The target was a type II toxin-antitoxin system RelE family toxin from Sorangiineae bacterium MSr11954.

Target sequence: MLYSIEYTTHALKFLQALPRETGEVLFDAIERLVDNPKRKGSVRRGNTPSTFYVRVEARDQRYRVSYEIREQRLVIIVLKVNEARVRRRQ

Starting nanobody, numbered sequentially along the chain: QVQLQESGGGLVQAGGSLRLSCAASGSGILFRGMGWYRQAPGKQRELVAHSILFKDDEYADSVKGRFTISRDNAKNTVYLQMNSLKPEDTAVYYCNAVTVRSRGRTLDYWGQGTQVTVSS

Computed backbone of the complex, before any changes:
């Protein structure tokens, strides 16, 4: 199946504002989702079965890429990209 | 569906300037590459300038110093400022946009082309 990638305005603005080296790493990681939308390390997000995130490390910073898989349209929608912080819960 | 709409072509005297624009329409696609190719009668299509997101711009040797590519990523639009135009720049100029698809393939999108004619 041939997936394509779409971006929300919010995700586009974040990605386009990244420093060059960080942007290259994140863009490459996002693009690999088209080959395996539920790849190793993808985490199902919230109560929706179609929403996921992956963590991407670039230049000493960690990012979270949140995305939705629209299987009927064969589209991955990148919803949001933000810096991710490590959290511990007990 | 992606559509590329070129504008800004026309007839100009040698030494003059033109600015080409190409807007990509369609839902929220981020193009890694956008740029311009040209084809003169009887010649192969050749790269003029290409802007690759997060990389340096690329130019054909014949246009370096005279042409400048720029992008407005918020508008999914690429521009080509063409200065010091010469008759040999006469060609149909095509907008090109590139994104990725499954299985490591790329997708090329092409505009319909805009005629640039440089008279002496």
């Amino acid at each position: 199946m041939l997936y394509s990638i779409e971006y929300t305005t919010h995700a586009l603005k974040f990605l386009q504002a990244l420093p060059r080296e960080t942007g290259e790493v994140l863009f490459d990681a996002i693009e690999r989702l088209v080959d395996n939308p539920k790849r190793k390390g993808s985490v199902r997000r919230g109560n929706t079965p179609s929403t996921f995130y992956v963590r991407v490390e670039a230049r000493d910073q960690r990012y979270r890429v949140s995305y939705e898989i629209r299987e009927q349209r064969l589209v991955i929608i990148v919803l949001k990209v933000n810096e991710a912080r490590v959290r511990r819960r007990q | 569906q992606v559509q590329l709409q070129e504008s800004g072509g026309g007839l100009v005297q040698a030494g003059g300037s033109l600015r080409l624009s190409c807007a990509a329409s369609g839902s929220g696609i981020l193009f890694r590459g956008m740029g311009w190719y040209r084809q003169a009668p009887g010649k192969q299509r050749e790269l003029v300038a290409h802007s690759i997101l997060f990389k340096d711009d690329e130019y054909a040797d014949s246009v370096k110093g005279r042409f400048t590519i720029s992008r407005d990523n918020a508008k999914n639009t690429v521009y080509l400022q063409m200065n010091s135009l010469k008759p040999e720049d006469t060609a149909v100029y095509y907008c090109n946009a590139v994104t990725v698809r499954s299985r490591g393939r790329t997708l090329d999108y092409w505009g319909q082309g805009t005629q640039v004619t440089v008279s002496s």

All structures and outcomes were computed rather than measured, with each effect drawn from a comparison of predicted interfaces.

The first step, F54W in CDR2, gave a binder predicted to be tighter than the starting design. The binder's Phe54 had packed against target Arg20, Gly23, Glu24 and Phe27, with a backbone hydrogen bond to Arg20. Trp54 kept that packing, extended it to Leu15, and hydrogen-bonded to the Leu15 backbone instead. The larger ring and its NH donor probably suited this helical surface, even though the binder's Arg32 lost its salt bridges to target Asp28 and Glu31. This design became the baseline, the best so far, on which the next replacement was made.

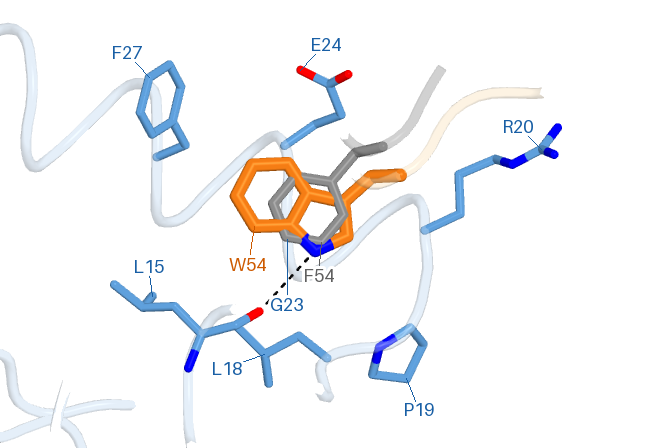
F54W beside target Leu15, Arg20, Gly23, Glu24 and Phe27, with the old side chain in gray, the new one in orange and target residues in blue. Only one of the repeated predictions is pictured each time, with dashes for its possible hydrogen bonds; the text goes by what most predictions agree on, which may be fewer bonds.

When L30M in CDR1 was assessed, the binder underperformed the baseline in the model. Leu30 had rested against target Tyr7, Leu12, Gln16 and Phe27. Met30 traded Gln16 for Leu15, and the binder's Trp54 lost its hydrogen bond to Leu15, while its Arg32 regained the salt bridge to target Asp28. The longer, more flexible methionine may have fitted this largely hydrophobic patch less snugly. Leucine stayed.

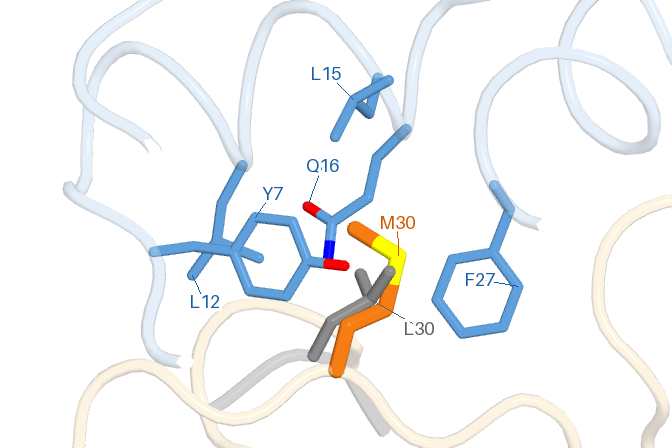
L30M with target Tyr7, Leu12, Leu15, Gln16 and Phe27.

According to the model, L30Y likely diminished binding. The variant could not be placed reliably on the target, so there were no new contacts to compare with those of Leu30. A rigid ring with a polar tip may have been too bulky for the space by target Tyr7, Leu12 and Phe27. The replacement was dropped.

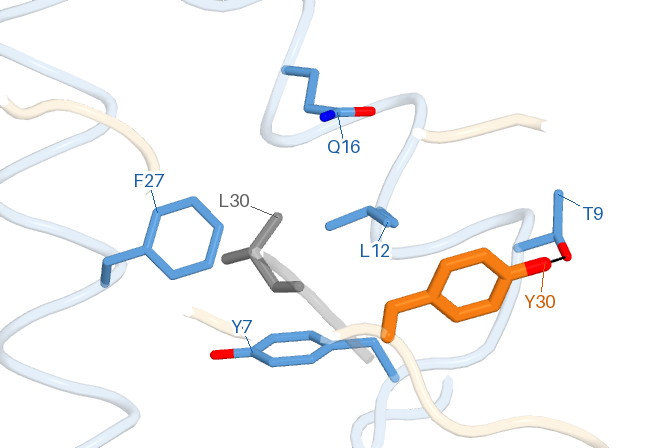
L30Y with target Tyr7, Thr9, Leu12, Gln16 and Phe27.

After L53R in CDR2, predicted binding moved sharply downward from the baseline. Leu53 had only grazed target Gln16 and Glu24, and the arginine variant gave no dependable complex. Such light contact did not explain so large a loss, though a long, charged side chain might have disturbed the loop carrying Trp54. Leu53 was retained.

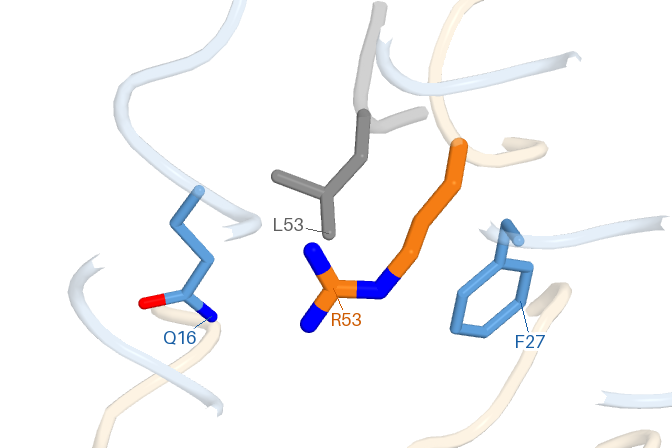
L53R with target Gln16 and Phe27.

Against the target, the S102T form was predicted to perform better than the baseline. In CDR3, Ser102 had just brushed target Glu31, whereas Thr102 lay lightly against Tyr3, Ser4 and Val34. Threonine keeps the hydroxyl and adds a methyl branch that could have steadied the loop, but these faint contacts left the cause of the gain unclear. S102T joined F54W in the baseline.

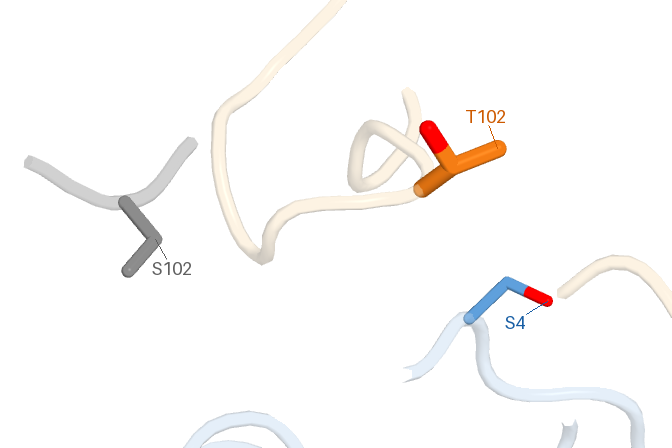
S102T near target Ser4, with the old binder laid onto the new pose.

Variant L30M+D57P behaved in the model as a severely compromised binder. Met30 again exchanged target Gln16 for Leu15, and the binder's Trp54 lost both its hydrogen bond and its packing with Leu15, although Thr102 gained packing on target Leu2. Position 57 in CDR2 made no lasting contact as aspartate or proline. Proline could have strained the loop, but its share of the loss was not isolated. Neither replacement was kept.

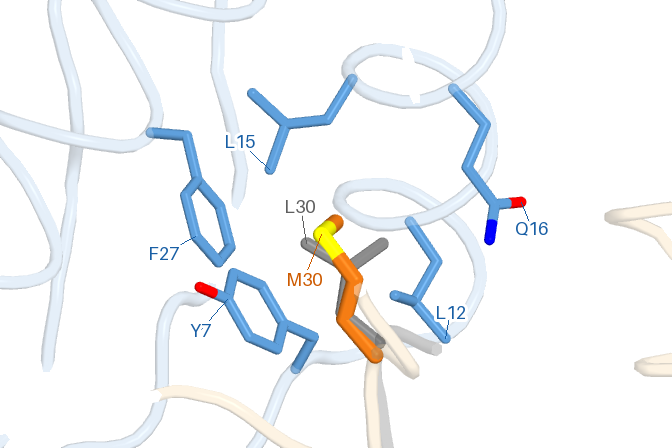
L30M, from L30M+D57P, with target Tyr7, Leu12, Leu15, Gln16 and Phe27.

For L30M+R101T, the prediction was a binder likely looser than the baseline. Met30 showed the same shift from target Gln16 to Leu15. In CDR3, Arg101 had held no consistent contact, and Thr101 only skimmed target Glu31, which apparently offered little compensation. The baseline stood.

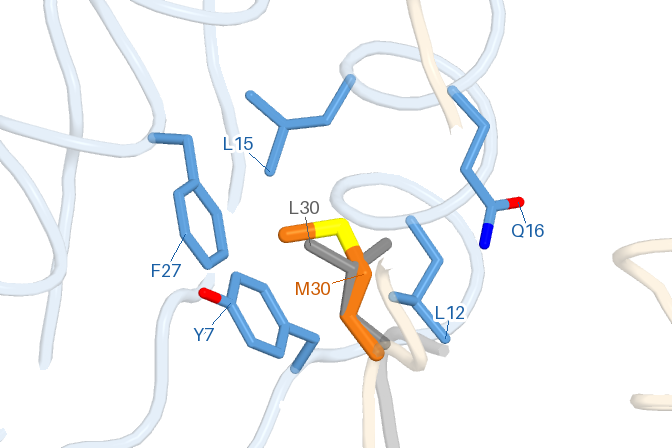
L30M, from L30M+R101T, with target Tyr7, Leu12, Leu15, Gln16 and Phe27.

L30M was then assessed alone on the baseline containing Thr102, and it underperformed by a wide predicted margin. The binder shifted on the target, and Met30 kept target Tyr7, Leu12 and Phe27 but lost Gln16 without picking up Leu15. Methionine alone could therefore have accounted for the losses in the two preceding steps. Leucine's compact, branched shape seemed to matter as well as its hydrophobicity, and it stayed.

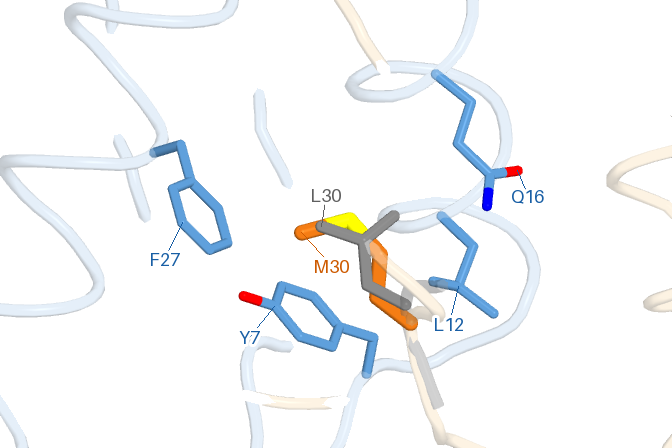
L30M with target Tyr7, Leu12, Gln16 and Phe27.

From what the model showed, G28I in CDR1 likely diminished binding greatly. Gly28 had formed a backbone-to-backbone hydrogen bond with Tyr7, on a strand of the target, and the isoleucine variant found no convincing binding position. Glycine allows a close approach and backbone angles that a branched residue struggles to adopt, either of which this bond may have required. Gly28 was retained.

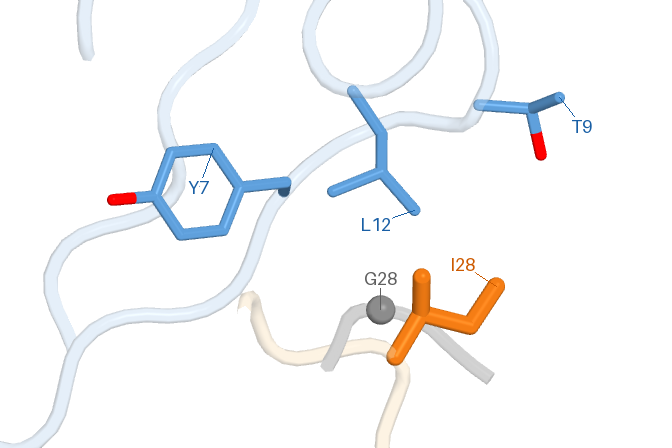
G28I with target Tyr7, Thr9 and Leu12.

With G28L+D56S, predicted binding fell far below the baseline. No reliable complex emerged. Leucine added bulk where the binder's Gly28 had met the backbone of target Tyr7, while serine removed the charge with which Asp56 in CDR2 had formed a salt bridge to target Arg20. Either could have been responsible, and both were discarded.

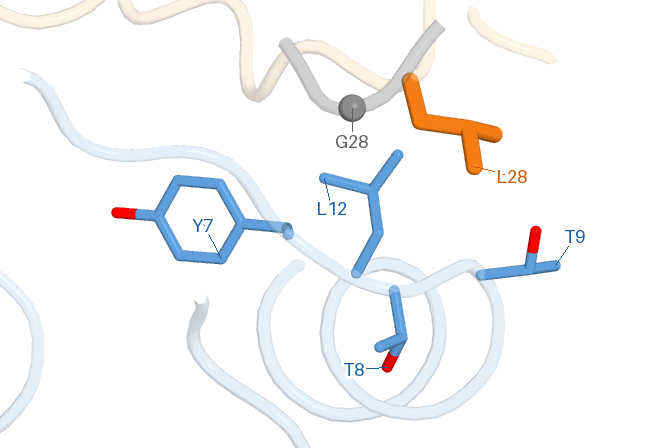
G28L, from G28L+D56S, with target Tyr7, Thr8, Thr9 and Leu12.

The W54Y form was expected to perform much worse against the target than the baseline. Trp54 had spanned the surface from target Leu15 to Phe27, but the tyrosine variant could not be positioned with confidence. Since phenylalanine had been accommodated in the starting design, a smaller ring was probably not the whole reason. Tyrosine lacks the NH that could bond to the Leu15 backbone, and its hydroxyl may have been badly placed. Tryptophan stayed.

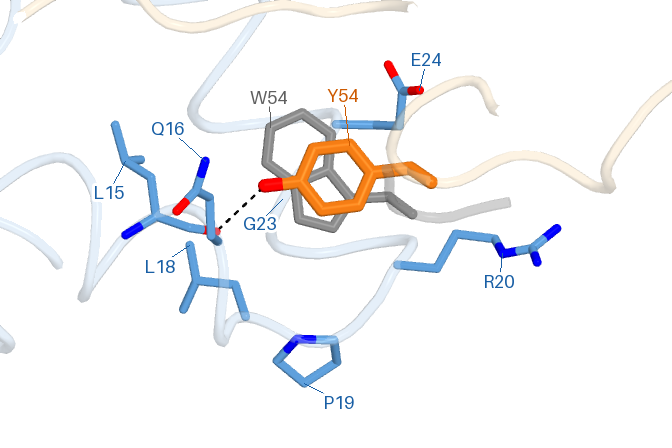
W54Y with target Leu15, Gln16, Leu18, Pro19, Arg20, Gly23 and Glu24.

Variant T99V+V100M in CDR3 was modelled as an improved binder. Thr99 had made no stable contact, while Val99 lightly met target Phe27 and Glu31. Val100 had packed on Phe27, and Met100 lay against Glu31 instead. The binder also shifted, bringing its Arg103 near the like-charged Arg32 of the target. More nonpolar surface against this helix may have outweighed that repulsion, though neither replacement could be credited alone. Both entered the baseline.

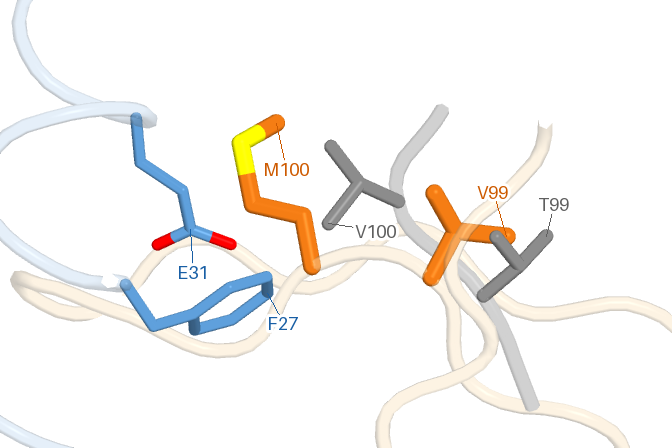
T99V+V100M with target Phe27 and Glu31.

For R32Y+E58K, the model pointed to a binder likely tighter than the baseline. The binder's Arg32 in CDR1 had packed on target Phe27 and by then formed a salt bridge with Glu24. Tyr32 gave up the salt bridge but kept the packing, perhaps because an aromatic ring was a good partner for Phe27. Position 58 in CDR2 made no persistent contact as glutamate or lysine, although the charge reversal could have acted indirectly. The effects were not separated, and both replacements were carried forward.

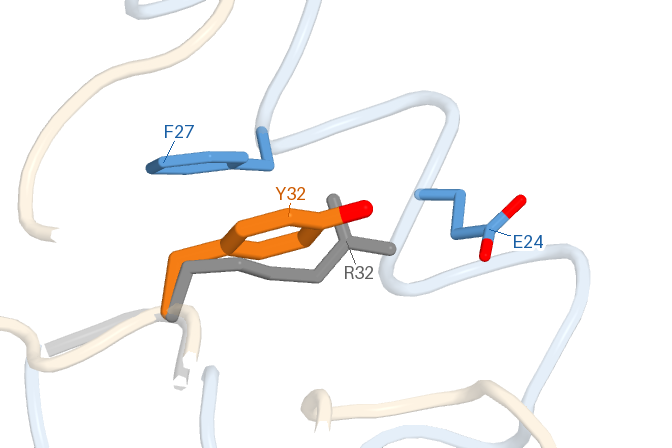
R32Y, from R32Y+E58K, with target Glu24 and Phe27.

On assessment, L53N+D56E fell far short of the baseline in predicted binding. The model found no trustworthy placement for it. Asparagine made position 53 polar where leucine had grazed target Gln16 and Glu24. Glutamate kept the charge of the binder's Asp56, but its extra length may have misaligned the salt bridge to target Arg20. The loss could not be assigned to either, and neither was kept.

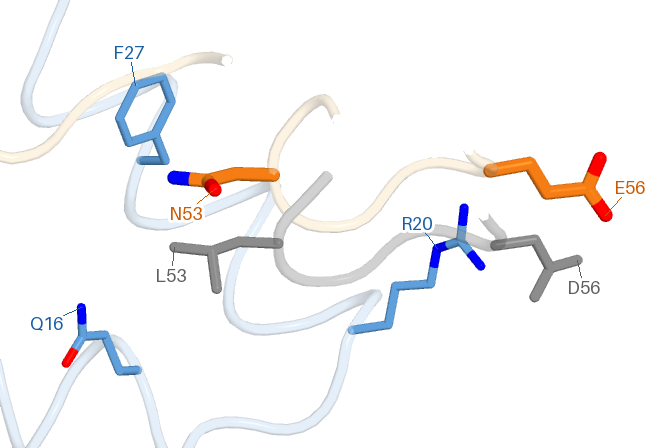
L53N+D56E with target Gln16, Arg20 and Phe27.

By the model's account, L30I+W54G likely weakened binding a great deal. The resulting complex was too uncertain to read. Glycine removed the whole ring that had covered target Leu15, Arg20, Gly23, Glu24 and Phe27, a plausible cause in itself. Isoleucine moved the branch point of the binder's Leu30, but its own effect remained unknown. The baseline was unchanged.

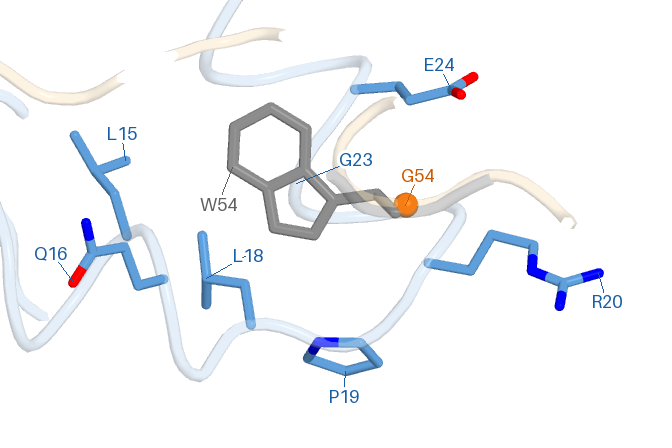
W54G, from L30I+W54G, with target Leu15, Gln16, Arg20, Gly23 and Glu24, the variant laid onto the earlier design's pose.

After G28E+W54Y, modelled binding dropped steeply relative to the baseline. Again no credible complex formed. Glutamate put a charged side chain at the backbone contact with target Tyr7, and tyrosine displaced the tryptophan bonded to target Leu15. W54Y alone had already produced a large loss, so this step said little about glutamate itself. Both were set aside.

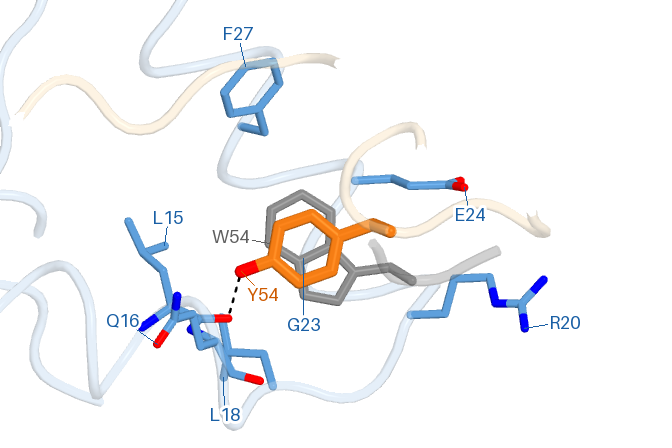
W54Y, from G28E+W54Y, with target Leu15, Gln16, Arg20, Gly23, Glu24 and Phe27.

Against the target, the Y32F+D56E form was predicted to do far worse than the baseline. Phe32 lost the packing that Tyr32 had made on target Phe27, and Glu56 only brushed target Arg20 where Asp56 had formed a salt bridge. The binder's Lys55 also lost packing on Glu24, its Met100 lost Val34, and its Arg101 lost a backbone hydrogen bond to Glu31. New contacts from binder Trp54 to Arg20, Met100 to Phe27 and Arg103 to Asp35 apparently did not make up for this. Either the missing hydroxyl or the longer acid could have unsettled the interface, and neither replacement was kept.

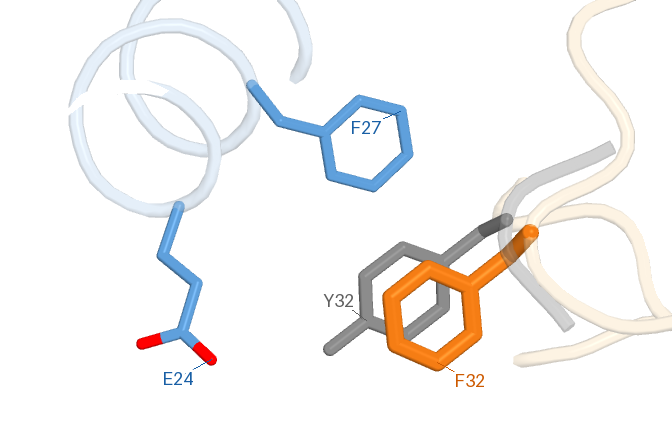
Y32F, from Y32F+D56E, with target Glu24 and Phe27.

The best design overall combined R32Y+F54W+E58K+T99V+V100M+S102T. It was predicted to bind far better than the starting nanobody, with moderate confidence in the modelled interface.

Final sequence: QVQLQESGGGLVQAGGSLRLSCAASGSGILFYGMGWYRQAPGKQRELVAHSILWKDDKYADSVKGRFTISRDNAKNTVYLQMNSLKPEDTAVYYCNAVVMRTRGRTLDYWGQGTQVTVSS

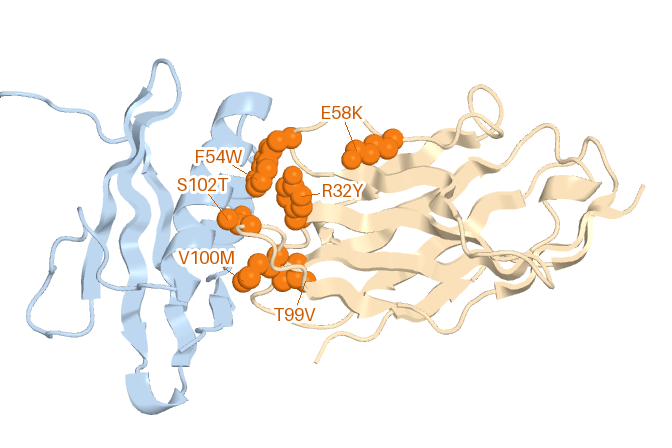
The final complex, with the target in pale blue, the binder in pale orange and side chains that differ from the start as orange spheres.

The predictions favored a binder that covered the target's helical surface around Phe27 with closely fitted hydrophobic and aromatic side chains. Tryptophan at binder position 54 packed from target Leu15 to Phe27 and hydrogen-bonded to the Leu15 backbone. Leucine at 30 fitted against target Tyr7, Leu12, Gln16 and Phe27, and glycine at 28 allowed the backbone bond to Tyr7. Tyrosine at 32 also met Phe27, though it was only adopted together with Lys58. Around this core, binder Lys55 and Asp56 paired with the opposite charges of target Glu24 and Arg20, and framework Asn73 rested on Gln16.

In CDR3, the predictions favored threonine at 102 and the pair Val99 and Met100. In the final model, binder Met100 packed on target Ile5, Glu31 and Val34, Thr102 and the Arg101 backbone hydrogen-bonded to Glu31, and Arg105 packed on Leu2 and formed a salt bridge with Asp35.

The predictions argued against bulk at binder position 28, methionine or tyrosine at 30, arginine at 53 and tyrosine at 54. Variants that removed the ring at 54, altered Asp56 or put asparagine at 53 also fared badly, although each carried a second replacement. Even chemically similar residues often lost predicted binding, which suggested that this target was sensitive to exact side-chain shape and length.